# Side-chain swaps in a minibinder against PqqD

The target was coenzyme PQQ synthesis protein D (PqqD) from Halomonas.

Target sequence: MSNPLLENTALLVRTPNLIAADLDGELVMMDAQAGCYYGISGVGTRAFELLETPISIDGLVEIITHEYEVGPETCRREMQAFVQALMENGLVRPVSQ

Starting binder sequence: KKKKKKKKKKKFKKKLKKLKKKLKKLLKKLFKLLKKNGKVEIYIDFSPDLGIEIFKAKDKKTYKEEKKLIKEIREVHEELQELQ

Folding the sequences together gives this model.
Amino acid sequence: MSNPLLENTALLVRTPNLIAADLDGELVMMDAQAGCYYGISGVGTRAFELLETPISIDGLVEIITHEYEVGPETCRREMQAFVQALMENGLVRPVSQ
Amino acid sequence: KKKKKKKKKKKFKKKLKKLKKKLKKLLKKLFKLLKKNGKVEIYIDFSPDLGIEIFKAKDKKTYKEEKKLIKEIREVHEELQELQ
Repeated sequence: MSNPLLENTALLVRTPNLIAADLDGELVMMDAQAGCYYGISGVGTRAFELLETPISIDGLVEIITHEYEVGPETCRREMQAFVQALMENGLVRPVSQ
Repeated sequence: KKKKKKKKKKKFKKKLKKLKKKLKKLLKKLFKLLKKNGKVEIYIDFSPDLGIEIFKAKDKKTYKEEKKLIKEIREVHEELQELQ
């Protein structure tokens, strides 16, 4: 939230070196250094997959709305909230430009 | 020589697949235990349309069974990194 570049067009990428596995439609992750464990479910699993390479919230919305039955405004609102939660937990970071 | 190299590559691929499956099983078991032991804090970004949830657990007061799983997960992950 203190990131001045968290805009729908800002490129974001998954934090490196997380131990992760896909478990029957859930993504579970372990940050061995922090001793923290996370799970992501639903469409969020697909979105976090896409974050393996730089992508913006707009980019996520475009892909998700073509893959799932969801309106673009609803998807954008929920992706914004999802990405904010990911950033608050250090799972995603902005790509420097 | 070619036949031996092909057999070694196939054996390596099988080992990689087996370790990935083991890692998934161990992580699933760990998260089930964390949920059972009430260590999961849920950051709910609930959406009726997308069904996105984030849940979090911290390894602060770790029971013996959780410690054993965490150790096994780290060992399997290290072996996977050596193969990849």

All structures and effects on binding described here were predicted by a model, not measured in a laboratory.

## E75K and H77W

The first candidate carried E75K and H77W in the binder's second helix, where E75 had no lasting target contact and H77 lay against target I19. Computed binding stayed about level, and the starting design remained the reference. W77 still met target I19 and K75 stayed free, so the larger ring apparently added little.

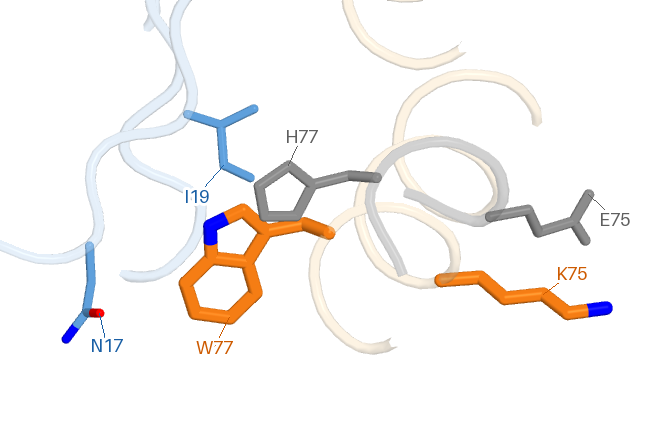
H77W and E75K are shown with target N17 and I19, with old side chains gray, new ones orange and target residues blue. In every panel, a dashed line is a polar contact in that particular model; a bond that most other predictions lack is treated as absent in the text.

## Y43T, L50N and A57I

Y43T and A57I altered binder residues touching target N89 and Y37, respectively, while L50N replaced a loop leucine nestled among target V43, V70, C75 and E78. The prediction was essentially unchanged, and the reference stood. The model could not place this candidate reliably, so the tie was weak evidence that these positions were tolerant.

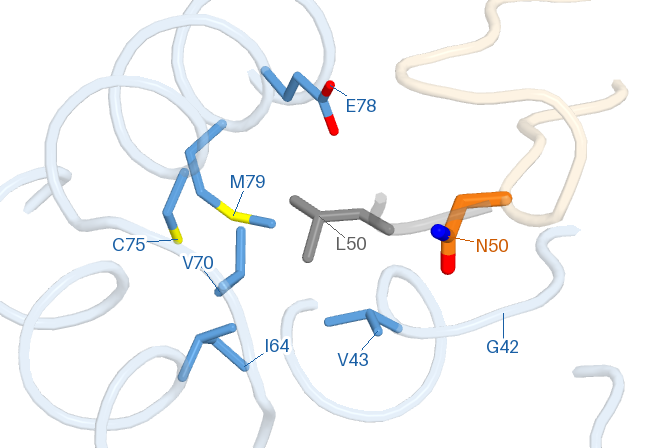
L50N is overlaid on the earlier pose, near target V43, V70, C75 and E78.

## K24Q and H77Y

K24Q replaced a first-helix lysine resting on target A21 and L23, and H77Y changed the ring beside target I19. This candidate came out ahead in the prediction and became the reference. Q24 hydrogen-bonded to the backbone of target A20, while Y77 spread across target I19, M30 and A32. Either the added bond or the broader nonpolar contact could have helped.

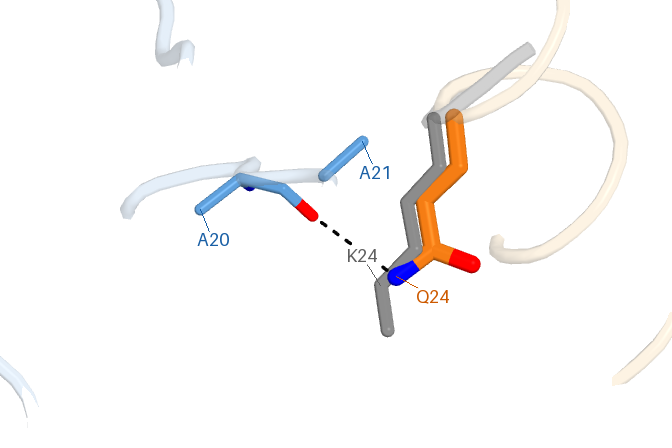
K24Q is shown with target A20 and A21, with the old binder overlaid on the new pose.

## I54Y, K56W and Q84T

I54Y and K56W changed the binder's second strand, and Q84T its last residue, which grazed target N17. I54 had touched target F82, while K56 lay along target C36 and Y38 and hydrogen-bonded to N89. Computed binding went down sharply, and the swaps were discarded. No dependable pose emerged, but the bulky aromatics may have crowded the strand against the target.

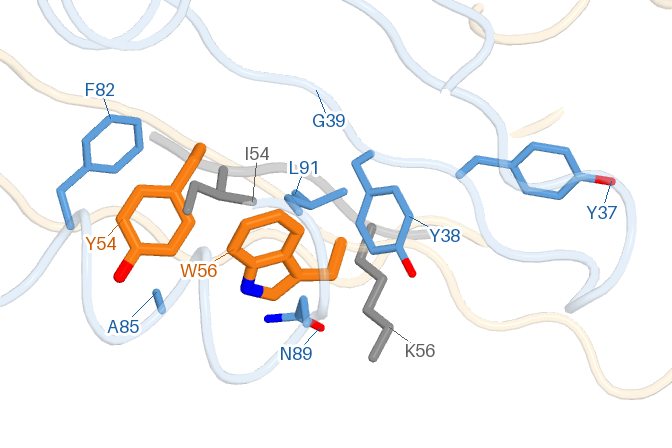
K56W and I54Y appear with target Y38, F82, A85 and N89.

## K32R, I54T and Y77W

K32R and I54T changed binder residues contacting target L23 and F82, respectively, and Y77W enlarged the ring covering target I19, M30 and A32. The candidate came out behind in the prediction and was dropped. Its placement was uncertain, although threonine's hydroxyl plausibly suited the nonpolar surface at target F82 poorly.

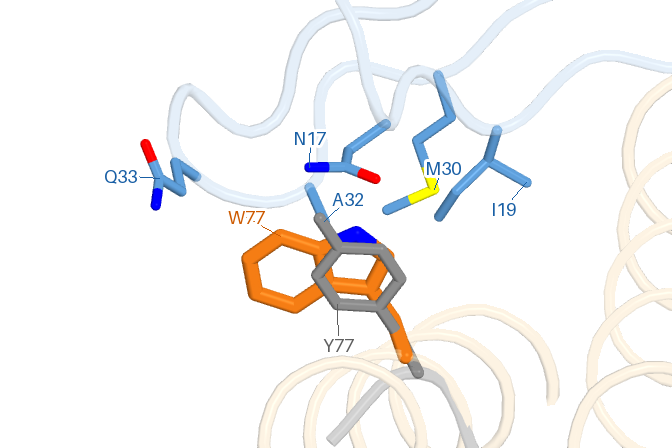
Y77W is drawn with target I19, M30, A32 and Q33.

## K32Q, L50I, F55H and K58R

This candidate combined K32Q, L50I, F55H and K58R. Binder K32 had touched target L23, L50 the patch around target V43, F55 target E26, G39 and S41, and K58 target C36. A large fall in computed binding left the reference in place. Without a trustworthy pose, the contacts could not explain the loss.

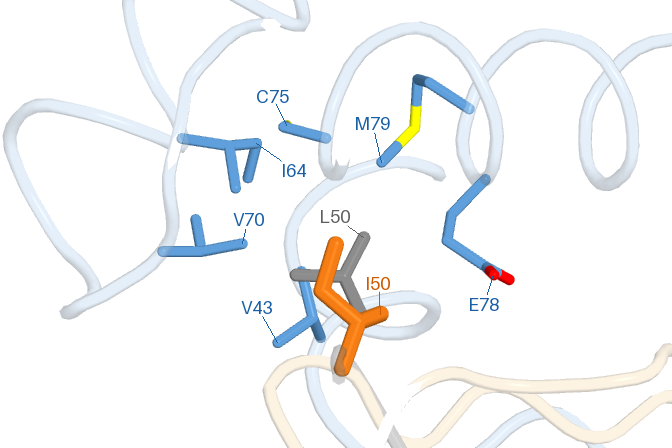
L50I is shown among target V43, V70, C75 and E78.

## F31M, E53T and I54L

F31M replaced a first-helix ring lying over target V28, Y37, Y38 and G39. On the second strand, E53T altered a residue backbone-paired with target S41, and I54L one touching target F82. Computed binding went up, and all three swaps entered the reference. M31 exchanged target G39 for L23, T53 kept the pairing, and L54 now met target I40 and A85. Flexible methionine or differently branched leucine may have fitted these nonpolar surfaces more comfortably.

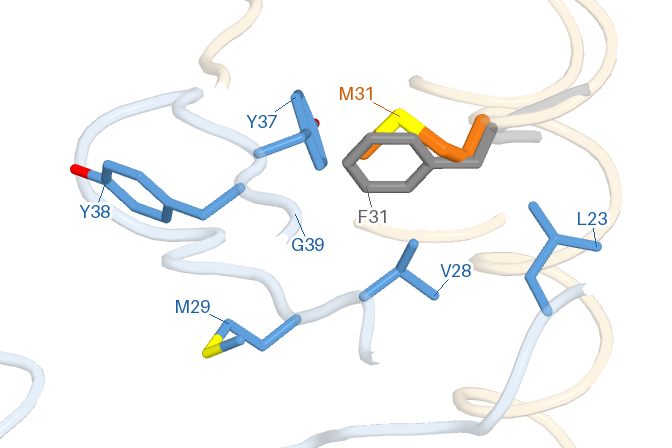
F31M appears with target L23, V28, Y37, Y38 and G39.

## L27M, L30S and Y43D

L27M and L30S replaced first-helix leucines, the former against target I19, V28, M29 and M30, the latter against target Y37. Y43D changed a first-strand residue beside target N89. The candidate finished far behind in the prediction and was not kept. Its pose was unresolved, but small, polar serine may have left target Y37 poorly covered.

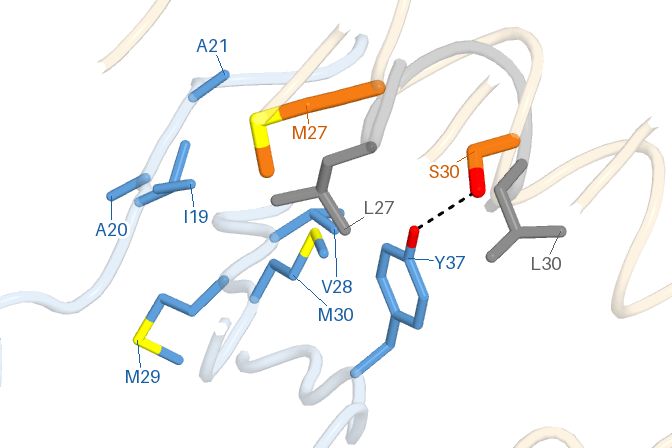
L27M and L30S are shown with target I19, V28, M29, M30 and Y37.

## Q24W, L27V and I73K

Q24W removed the amide bonded to target A20, while L27V and I73K altered binder residues that both touched target M30. Computed binding dropped steeply, so the reference held. The binder shifted, and none of the new side chains stayed in contact with the target. A shorter side chain at 27 and a charge at 73 plausibly disrupted the nonpolar cluster, though the bulky tryptophan could also have contributed.

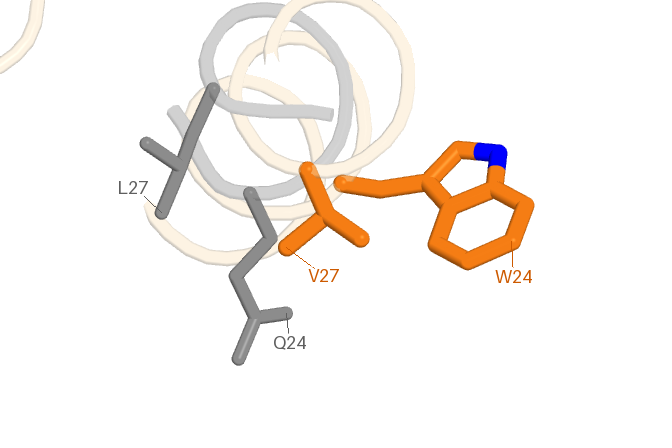
L27V and Q24W are shown with the old binder overlaid on the new pose and no target residue near enough to draw.

## Y43V and Q81E

Y43V trimmed the binder tyrosine resting on target N89, and Q81E charged a second-helix residue that skimmed target Q33. The pair came out ahead in the prediction and was carried forward. V43 only brushed target A85 and N89, and E81 had no stable partner. Hydrogen bonds appeared from binder L50 to target V43 and from binder T53 to target S41, suggesting an indirect gain through better seating of the strand.

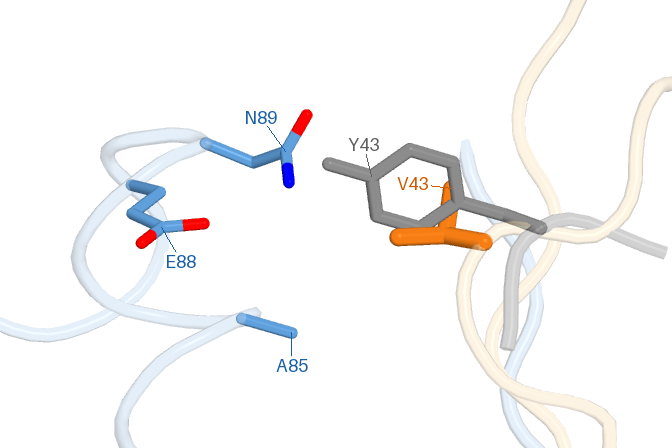
Y43V is drawn beside target A85, E88 and N89.

## L30F and I52M

L30F enlarged the binder residue on target Y37, and I52M lengthened the one on target V43, G44 and F82. Computed binding went down, and neither swap was retained. F30 still touched target Y37 and M52 additionally reached target E78 and M79, but binder T53 lost a backbone hydrogen bond to target S41. The larger side chains may have displaced the strand.

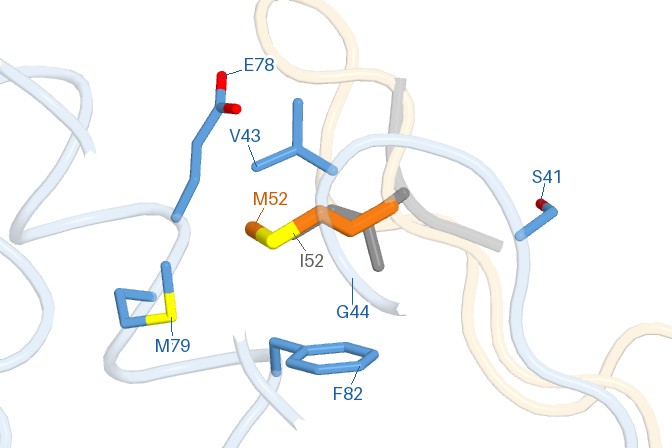
I52M appears with target V43, G44, E78, M79 and F82.

## Q24K and T53E

Q24K and T53E restored starting residues, removing side chains hydrogen-bonded to target A20 and S41. The candidate drew roughly level in the prediction, and the reference kept Q24 and T53. K24 touched target A21, and E53 preserved the backbone pairing with target S41. Those side-chain bonds therefore seemed dispensable, hinting that the accompanying swaps had mattered more in the earlier gains.

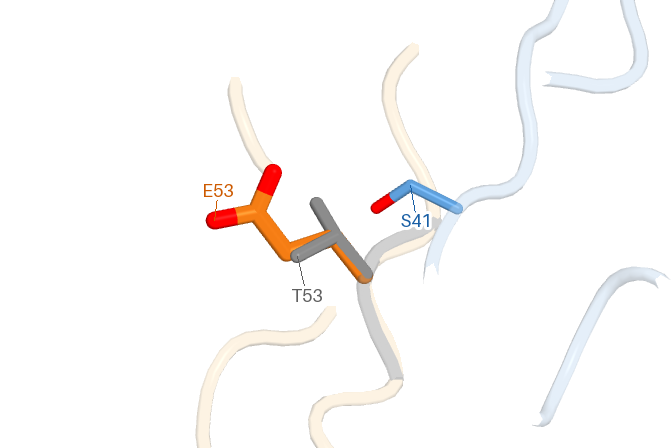
T53E is shown beside target S41.

## L50T, I52R and K60L

L50T and I52R replaced nonpolar binder residues flanking target V43, and K60L changed a loop residue on target G35. The prediction put this candidate far behind, and it was set aside. L60 extended to target C36 and Y37, but T50 and R52 made only glancing contacts. Long, charged arginine was probably a poor match for the largely nonpolar site that I52 had filled.

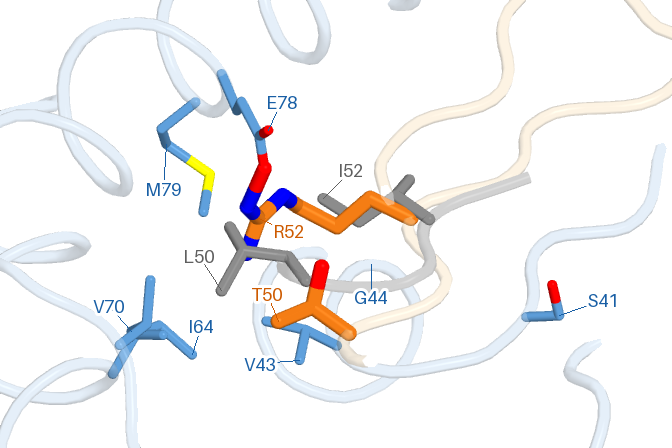
L50T and I52R are drawn with target S41, V43, G44, V70 and E78.

## L50D, I52P and F55I

L50D and I52P altered the same binder pair around target V43, while F55I replaced a ring touching target E26 and G39. Computed binding rose, making this candidate the reference. D50 met target G42 and kept its backbone bond to target V43, P52 settled against target E78, M79 and F82, and I55 stayed paired with target G39. Proline may have stiffened the entry to the strand while supplying nonpolar contact, and isoleucine generally favors strand geometry.

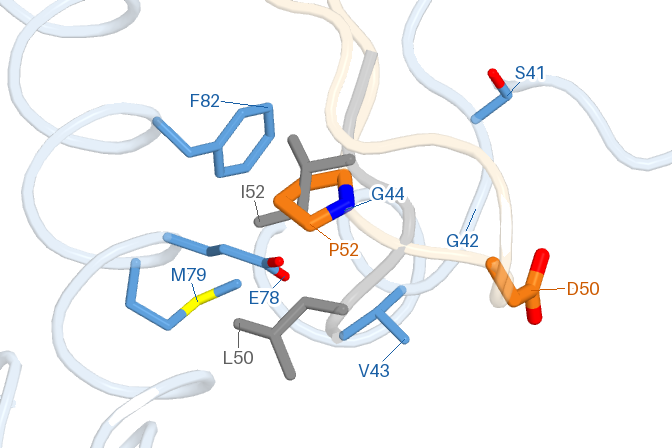
L50D and I52P appear with target G42, V43, E78, M79 and F82, with the old binder overlaid on the new pose.

## L30Q, F46L, A57V and K58I

L30Q and A57V changed binder residues that met target Y37 through side chain and backbone, respectively. F46L altered a contact with target E78 and A81, and K58I a faint one with target G35 and C36. Computed binding went down by a wide margin, and the swaps were rejected. L46 and V57 kept their partners, but Q30 scarcely reached target Y37, I58 lost contact, and binder D59 lost its backbone bond to target G35. This end of the interface had apparently loosened.

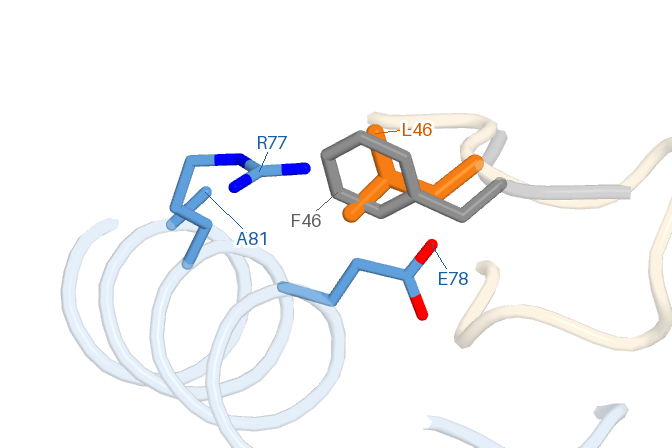
F46L is shown with target R77, E78 and A81.

## K1S, K32R, I42Y and K58T

K1S and I42Y changed binder residues without persistent target contacts, K32R one on target L23, and K58T one just reaching target G35 and C36. The candidate came out ahead in the prediction and replaced the reference. The contacts offered little explanation: S1 and Y42 stayed free, R32 remained on target L23, and T58 added only a light touch on target Y37. Threonine's preference for strands may have helped.

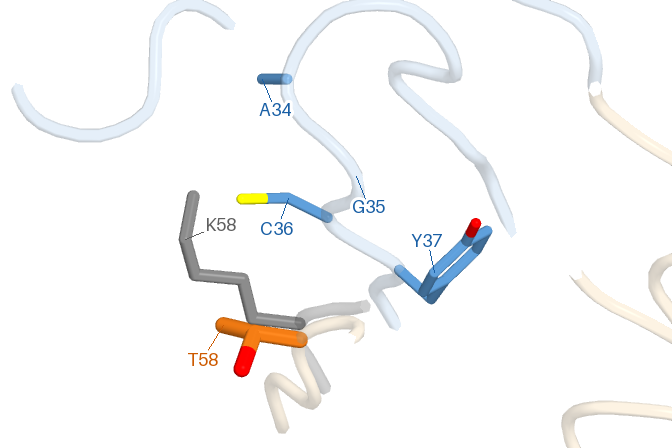
K58T is drawn with target A34, G35, C36 and Y37.

## The resulting design and what the predictions favored

That candidate was the best overall, far ahead of the start in predicted binding. It carried K1S, K24Q, F31M, K32R, I42Y, Y43V, L50D, I52P, E53T, I54L, F55I, K58T, H77Y and Q81E.

Final binder sequence: SKKKKKKKKKKFKKKLKKLKKKLQKLLKKLMRLLKKNGKVEYVIDFSPDDGPTLIKATDKKTYKEEKKLIKEIREVYEELEELQ

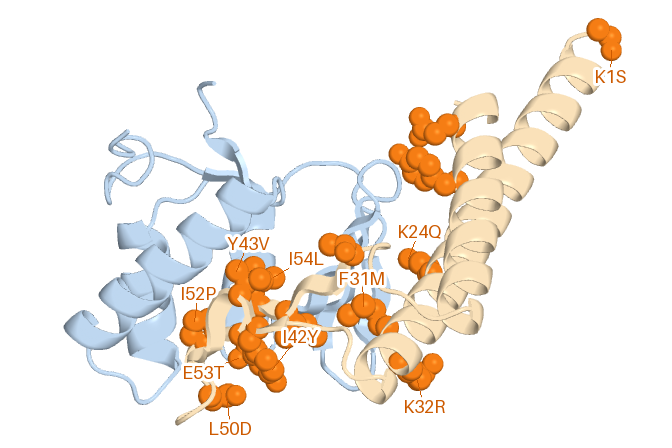
The final complex is shown with the target pale blue, the binder pale orange and side chains that differ from the start as orange spheres.

The predictions favored a binder strand running along the target's exposed strand edge. In the confidently modelled final interface, binder positions 50, 53, 55, 57 and 59 made backbone bonds to target V43, S41, G39, Y37 and G35, respectively. Nonpolar binder P52 and L54, supported by I44 and F46, covered the target helix around F82, while binder K56 hydrogen-bonded to target N89. Alongside P52, position 50 did not need a hydrophobic side chain.

On the binder's helices, the favored arrangement placed nonpolar L23, L27, L30, M31 and I73 over the patch formed by target I19, V28, M30 and Y37, with binder Y77 against target A32 and Q33.

Because swaps always came in groups, no single effect was isolated. Still, the predictions argued against replacing binder L27 or L30, against long side chains at 52, and against tyrosine or threonine at 54. They tended to favor a snug nonpolar fit that left the backbone pairing intact.